The binder covered a surface of human BTB/POZ domain-containing protein 19 (BTBD19) that ran from an exposed strand edge across neighbouring helices bearing both hydrophobic and charged side chains.

Target sequence: MEPLGLVVHGKAEPFSAALRSLVNNPRYSDVCFVVGQERQEVFAHRCLLACRCNFFQRLLGTEPGPGVPSPVVLSTVPTEAFLAVLEFLYTNSVKLYRHSVLEVLTAAVEYGLEELRELCLQFVVKVLDVDLVCEALQVAVTFGLGQLQERCVAFIEAHSQEALRTRGFLELSAAALLPLLRSDKLCVDEAELVRAARSWARVGAAVLERPVAEVAAPVVKELRLALLAPAELSALEEQNRQEPLIPVEQIVEAWKCHALRRGDEARGAPCRRRRGTLPREHHRFLDLSFK

Starting minibinder, 81 residues: SKIVFIRIYAWRHSPERIIRYAWEEAREYAEEGYEVWIFIYGGTEEELRRILEALKELLEKLGFKVRIEIKDGTIWIEAKE

Predicted complex (target, then binder):
Amino acid sequence: MEPLGLVVHGKAEPFSAALRSLVNNPRYSDVCFVVGQERQEVFAHRCLLACRCNFFQRLLGTEPGPGVPSPVVLSTVPTEAFLAVLEFLYTNSVKLYRHSVLEVLTAAVEYGLEELRELCLQFVVKVLDVDLVCEALQVAVTFGLGQLQERCVAFIEAHSQEALRTRGFLELSAAALLPLLRSDKLCVDEAELVRAARSWARVGAAVLERPVAEVAAPVVKELRLALLAPAELSALEEQNRQEPLIPVEQIVEAWKCHALRRGDEARGAPCRRRRGTLPREHHRFLDLSFK
Amino acid sequence: SKIVFIRIYAWRHSPERIIRYAWEEAREYAEEGYEVWIFIYGGTEEELRRILEALKELLEKLGFKVRIEIKDGTIWIEAKE
């Protein structure tokens, strides 16, 4: 029989504090990162990085180079987020803040740090608000974080008008905007949603250096034009002539729905009123599913 | 060895701007002896292939050895002299 042994533990806080003192400490360091747009130097220790992170194990290899540490440039990660990653690697703990958590989450995904990713996801959900939610949605769509995406969409559905007015909304990719426009639960009048989509497409047109109509093309079919009043459709046609956003065929189909009073034969989203929006008189003839 | 990591979000820039920025950064760092890794997130498959072909051509014309990978909508470019 093997001898009995007992695992004993020292105090965690002094141990963690000692390792934390090595974060960005040139003493004993054997790698230097140049981080962010400001190209700030961050000193680190290969043994801690490699044993805690396969990405850094692969990147740094098993042998330190001779002489001065070779620089590794991380041009786009903010220094604050990178230091948070280092603190987690060194001490297995890190303080997260609302202003930086999405960048820490991004770094955790890029470096394959699954536990830090999950901790960041939990924190994002706790601090989610109107001003953060669209940026969080974009991160979720970009990196395939389905649980975060669902939470962001649900939050926006509950705070639709406020969320659509944010800078974060205007900066969404088309891929991130699509789940919002497909939602029957989006509590925004369709005329207001069309205006929000035009504002979004204008910002995208400036950024991508493309016409508004080309930017909007992936998403405009999700706009439910039959829900617009005839005066609103007429105004949209005039706006569309001056600044094309929506294909003429889509506008024509909306007029056909009004003229034929055939909301019950439209099987798609174009005629269905979004849940929680106030009914309008012209809806009585277009969307019989609410009767 | 020296390494630089560059992250680009494709929905925030035109393809022409992406190519120019990535080209200028890769050339500058490669001339200083860096191995350059470029991660481009979020683009359509057609956009990513167009960007990849342009960057590969430009970098190889200057004598860099280029290793390019596409993974889950991401272009990974390794350029060395």
């Amino acid at each position: 029989m093997e001898p009995l042994g007992l695992v004993v533990h020292g105090k965690a806080e002094p141990f963690s504090a000692a390792l934390r003192s090595l974060v960005n400490n040139p003493r004993y360091s054997d790698v230097c990162f140049v981080v962010g747009q400001e190209r700030q130097e961050v000193f680190a220790h290969r043994c801690l990085l490699a044993c805690r992170c396969n990405f850094f194990q692969r990147l740094l290899g098993t042998e330190p180079g001779p002489g001065v540490p070779s620089p590794v440039v991380l041009s786009t990660v903010p220094t604050e987020a990178f230091l948070a990653v280092l603190e987690f690697l060194y001490t297995n703990s890190v303080k997260l803040y609302r202003h930086s958590v999405l960048e820490v989450l991004t770094a955790a995904v890029e470096y394959g740090l699954e536990e830090l990713r999950e901790l960041c996801l939990q924190f994002v959900v706790k601090v989610l608000d109107v001003d953060l939610v669209c940026e969080a949605l974009q991160v979720a769509v970009t990196f395939g974080l389905g649980q975060l995406q669902e939470r962001c969409v649900a939050f926006i559905e509950a705070h639709s008008q406020e969320a659509l007015r944010t800078r974060g909304f205007l900066e969404l990719s088309a891929a991130a905007l699509l789940p919002l426009l497909r939602s029957d639960k989006l509590c925004v009048d369709e005329a207001e949603l069309v205006r929000a989509a035009r504002s979004w497409a204008r910002v995208g047109a400036a950024v991508l250096e493309r016409p508004v109509a080309e930017v909007a093309a992936p998403v405009v079919k999700e706009l439910r034009l039959a829900l617009l009043a005839p005066a609103e459709l007429s105004a949209l046609e005039e706006q569309n002539r001056q600044e094309p956003l929506i294909p003429v065929e889509q506008i024509v189909e909306a007029w056909k729905c009004h003229a034929l009073r055939r909301g019950d034969e439209a099987r798609g989203a174009p005629c269905r009123r979004r849940r929680g929006t106030l009914p309008r008189e012209h809806h009585r003839f277009l969307d019989l599913s609410f009767k | 060895s020296k390494i630089v990591f560059i992250r680009i979000y494709a929905w925030r820039h035109s393809p022409e701007r992406i190519i120019r920025y990535a080209w200028e950064e890769a050339r500058e760092y490669a001339e200083e002896g860096y191995e350059v890794w470029i991660f481009i997130y979020g683009g359509t498959e057609e956009e990513l292939r167009r960007i990849l072909e342009a960057l590969k051509e430009l970098l190889e014309k200057l004598g860099f050895k280029v290793r390019i990978e596409i993974k889950d909508g991401t272009i990974w470019i390794e350029a060395k002299e």

The binder's first strand paired with the target backbone at V73 and S75, while the loop after it reached toward target Q138 and L208. All structures and binding effects here are model predictions, and experiments might show otherwise.

## Candidate 1

V4→D/W11→K/H13→M/P15→Q was predicted to bind far worse than its parent, the starting design. Binder V4 had rested against target V73, and W11 against target Q138, T142 and S173. Putting charges at these packing positions may have been costly, but the candidate could not be placed reliably enough to tell.

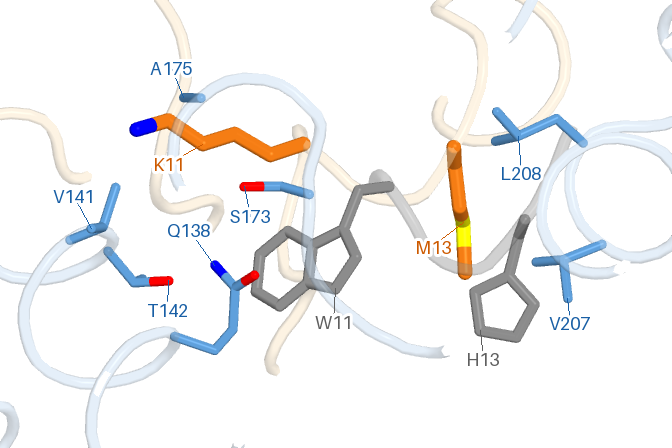
W11→K and H13→M near target Q138, T142, S173 and L208, with old side chains gray, new ones orange and target residues blue. Throughout, dashed lines are the polar contacts of just the one model drawn; the discussion ignores those that don't recur across predictions.

## Candidate 2

A10→F/W11→Q/P15→E/R17→Q came out behind in the prediction. Binder Q11 kept only target Q138 of the tryptophan's partners, and Q17 replaced a salt bridge to target E209 with a hydrogen bond to the V207 backbone. Reduced packing and the lost charge pair could both have contributed.

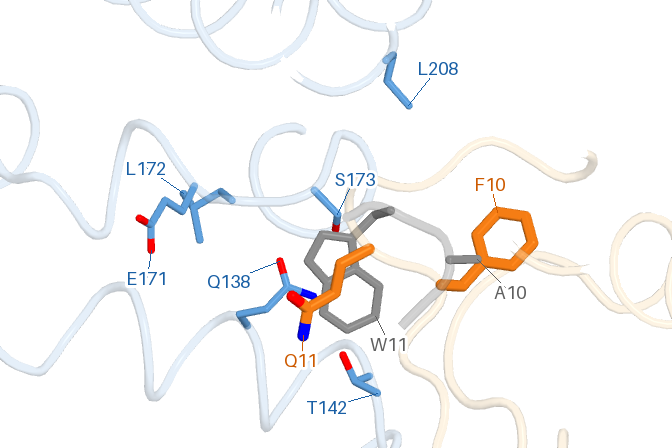
W11→Q and A10→F beside target Q138, T142, S173 and L208.

## Candidate 3

Y9→W/L52→F/L62→A/F64→L/K80→R was predicted to boost binding greatly and became the parent. On the binder's first strand, Y9 had only grazed target T106, whereas the larger W9 packed against T106 and F143. Binder W37 also gained target F55 and R58. The other substituted residues made no lasting target contact, so W9 was the likeliest contributor, though it was never tested alone.

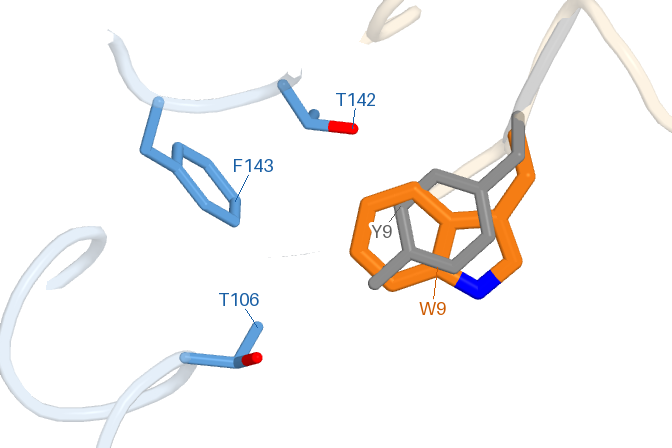
Y9→W with target T106, T142 and F143.

## Candidate 4

For A10→L, the predicted effect was slightly negative. This binder loop position went from no consistent contact to brushing target L208, which did not explain the small loss.

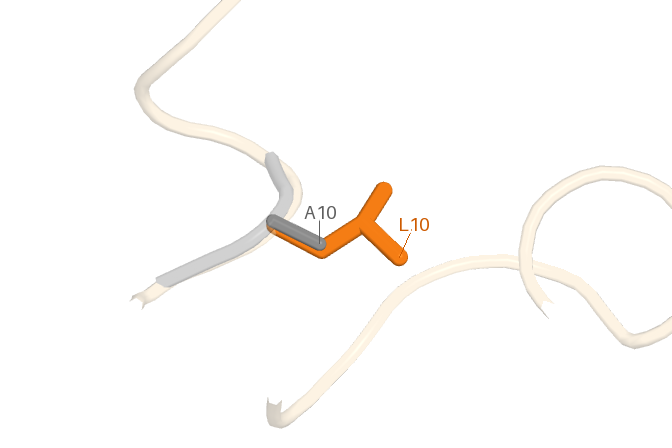
A10→L, with no target residue near enough to draw.

## Candidate 5

K2→W/I3→R/R7→H/W37→D/E78→W was predicted to weaken binding sharply. Binder R7's salt bridges to target E103 and E110 disappeared, as did W37's packing against target F55, R58 and L59. The binder sat differently, with H7 taking over the backbone pairing to target V73 and S75, suggesting that the strand had slipped register.

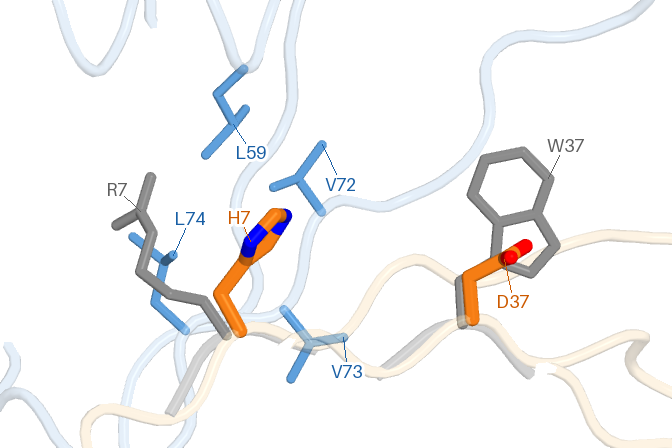
R7→H and W37→D near target L59, V73 and L74, with the old binder laid onto the new pose.

## Candidate 6

K2→W/W11→I/R12→Y/S14→L/Y41→A came out far behind in the prediction, with no dependable placement on the target. Binder Y41, on the second strand, had hydrogen-bonded to target E110 and leaned on F143. Removing that ring along with binder W11 plausibly left too little support against the target helices.

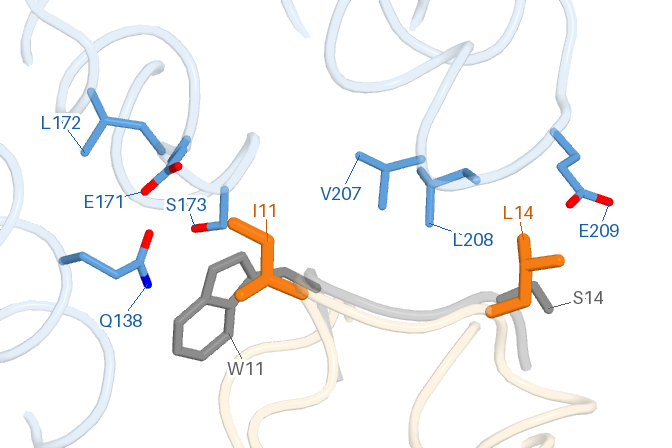
W11→I and S14→L near target Q138, S173 and L208.

## Candidate 7

K2→Y/E47→Y was predicted to diminish binding. Binder K2 had touched target P71; Y2 spread over that loop and hydrogen-bonded to target R46. In the binder's second helix, Y47 newly reached target L208 and E214. However, binder I3 lost its backbone bond to target V73 and W37 left target F55, so the added contacts may have displaced more valuable ones.

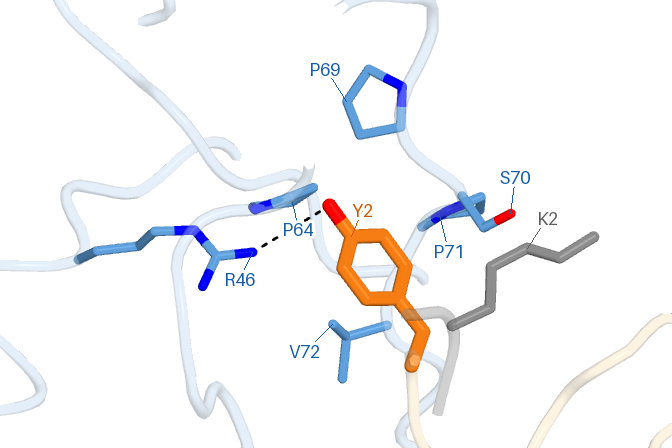
K2→Y among target R46, P64, P69, S70, P71 and V72.

## Candidate 8

F39→R/F52→L/R67→E/I68→V/W76→Y was predicted to bind better and was carried forward. On the binder's second strand, F39 had made no stable contact, but R39 lay against target F55 and hydrogen-bonded to the E110 backbone, a reach suited to arginine's long chain and polar tip. R67→E removed a positive charge near target R58. Either could have helped; the remaining substitutions, including the return to L52, stayed off the interface.

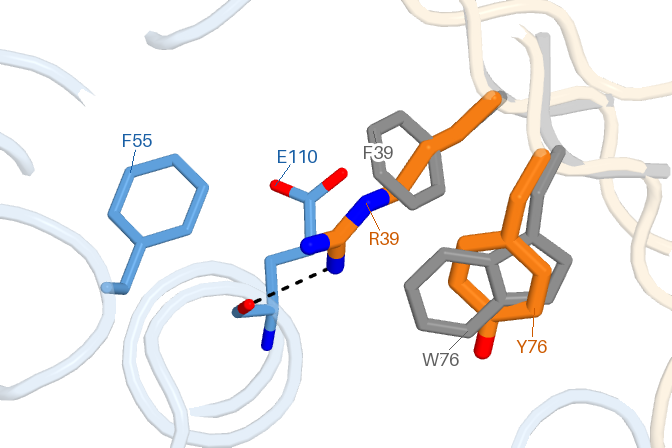
F39→R and W76→Y, shown with target F55 and E110.

## Candidate 9

R12→K/R50→E left predicted binding about the same and was not kept. Binder K12 skimmed target V207 and L208 as arginine had, while position 50, in the second helix, remained out of contact. Hydrogen bonds from binder F5 and R7 to target S75 and T76 dropped out at no evident cost.

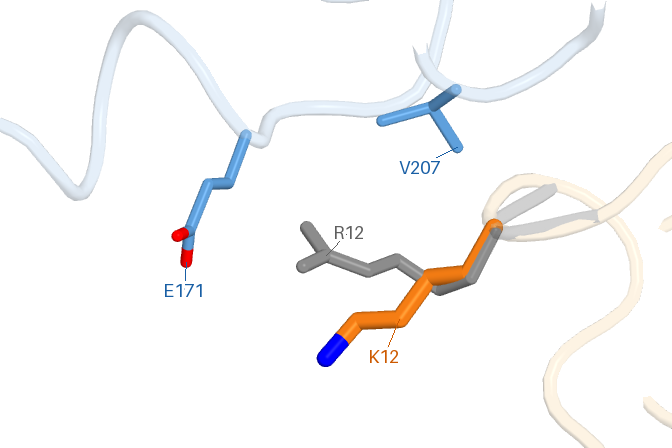
R12→K near target E171 and V207.

## Candidate 10

The predicted effect of F5→G/Y29→W/W37→D was negative. Binder F5 and W37 had together covered target F55, L59 and L74. In an altered pose, G5 paired with target P71 and V73, D37 met target P69, and W29 lacked tyrosine's hydrogen bond to target R39. Stripping the rings from that hydrophobic patch probably let the strand slide.

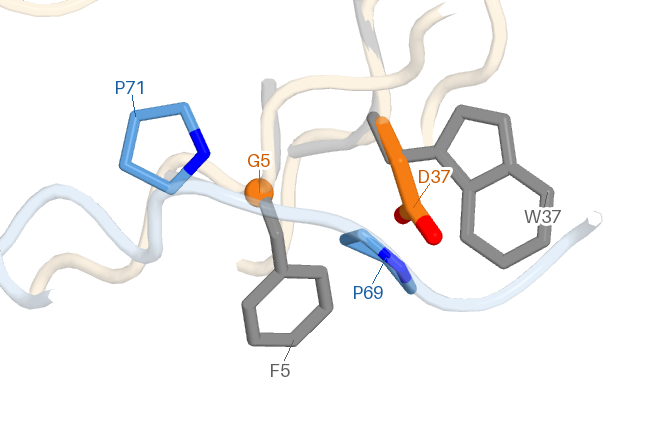
F5→G and W37→D near target P69 and P71, with the old binder overlaid on the new pose.

## Candidate 11

With F5→W/W37→Y/R39→F, the design was predicted to bind much worse. Binder W5 preserved the strand pairing and the packing against target F55 and L74, but Y37 and F39 lost their predecessors' hold around target F55 and E110. Aromatic character alone was apparently insufficient; perhaps the bulkier W5 held its neighbours away.

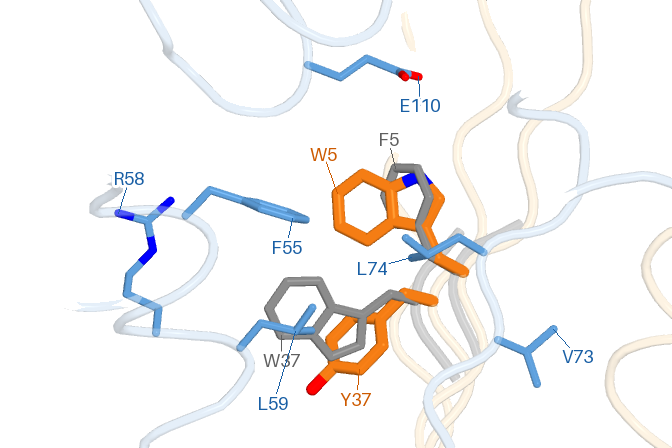
F5→W and W37→Y with target F55, R58, L59 and L74.

## Candidate 12

K2→T/E46→D/R50→E came out slightly ahead in the prediction, making it the next parent. Near the binder's N terminus, T2 traded lysine's contact with target P71 for S70 and V72, and binder Y34 gained a hydrogen bond to that proline's backbone, although binder R39 left target F55. Neither acidic substitution engaged the target, so the compact threonine may have supplied the modest gain.

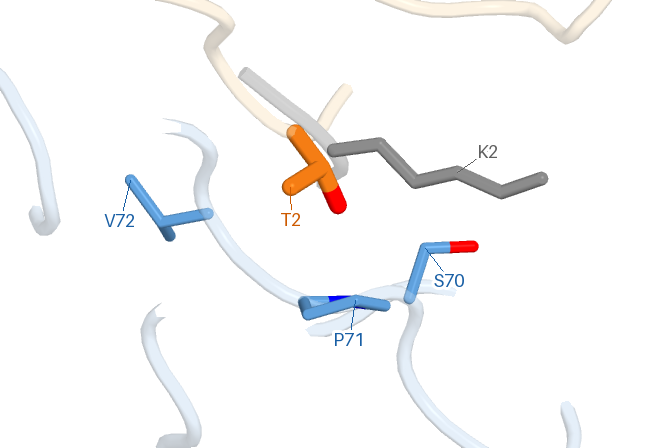
K2→T beside target S70, P71 and V72.

## Candidate 13

E78→W made no appreciable difference to predicted binding, and the parent stood. Binder E78, on the fourth strand, had formed a salt bridge with target R58, while tryptophan found no lasting partner. That charge pair therefore seemed dispensable.

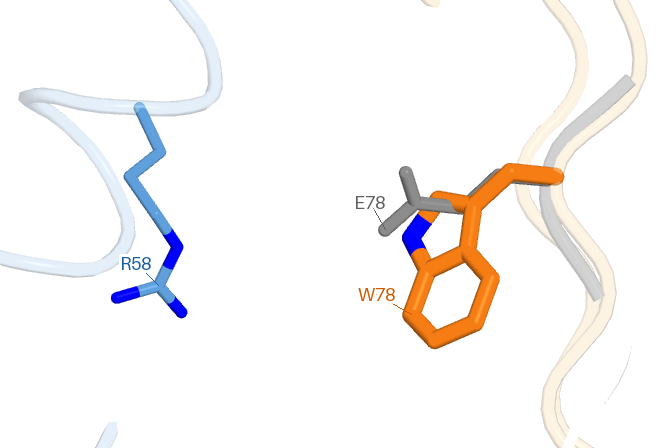
E78→W with target R58.

## Candidate 14

Y41→N was predicted to weaken binding. The binder's tyrosine had hydrogen-bonded to target E110 and packed against E110, T142 and F143, all of which the shorter asparagine scarcely reached. Binder R7 also lost its salt bridge to target E103. This lone substitution suggested that the site rewarded a long ring with a polar tip.

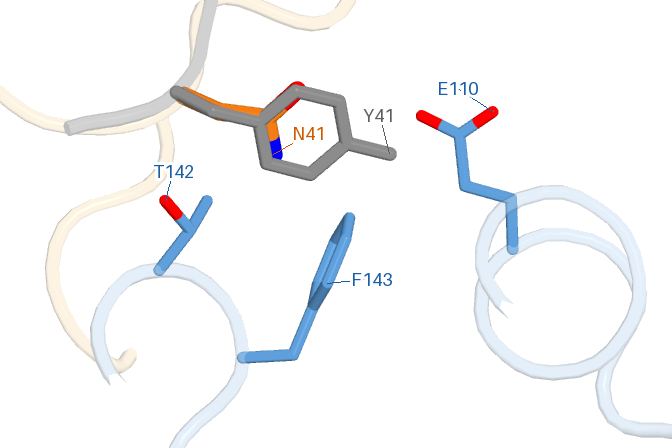
Y41→N facing target E110, T142 and F143.

## What the predictions favored

Candidate 12 was best overall, building on candidates 3 and 8, and was predicted to bind far better than the start, with a confidently modelled interface.

Final sequence: STIVFIRIWAWRHSPERIIRYAWEEAREYAEEGYEVWIRIYGGTEDELREILEALKELLEKAGLKVEVEIKDGTIYIEARE

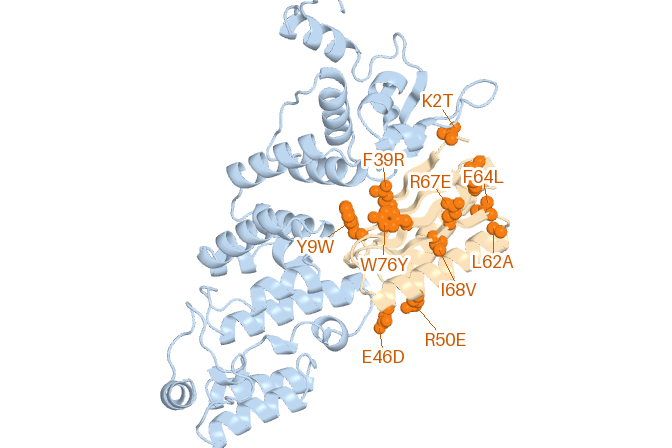
The final complex, with the target pale blue, the binder pale orange and side chains that differ from the start as orange spheres.

The predictions favored a binder strand paired through I3 and F5 to target V73 and S75, with binder F5 and W37 covering the hydrophobic patch around target F55. They also favored arginine at binder position 7 for target E103 and E110, and at 39 for the E110 backbone. Large rings at binder W9, W11 and Y41 suited the surface around target T142 and F143, though of these preferences only Y41 was tested alone.

Designs fared worse in the predictions when substitutions shrank those rings or replaced them with charges, enlarged binder position 10, or put bulky aromatics at position 2, where a small threonine fitted. Extra contacts were no advantage when the strand pairing and its neighbouring packing gave way.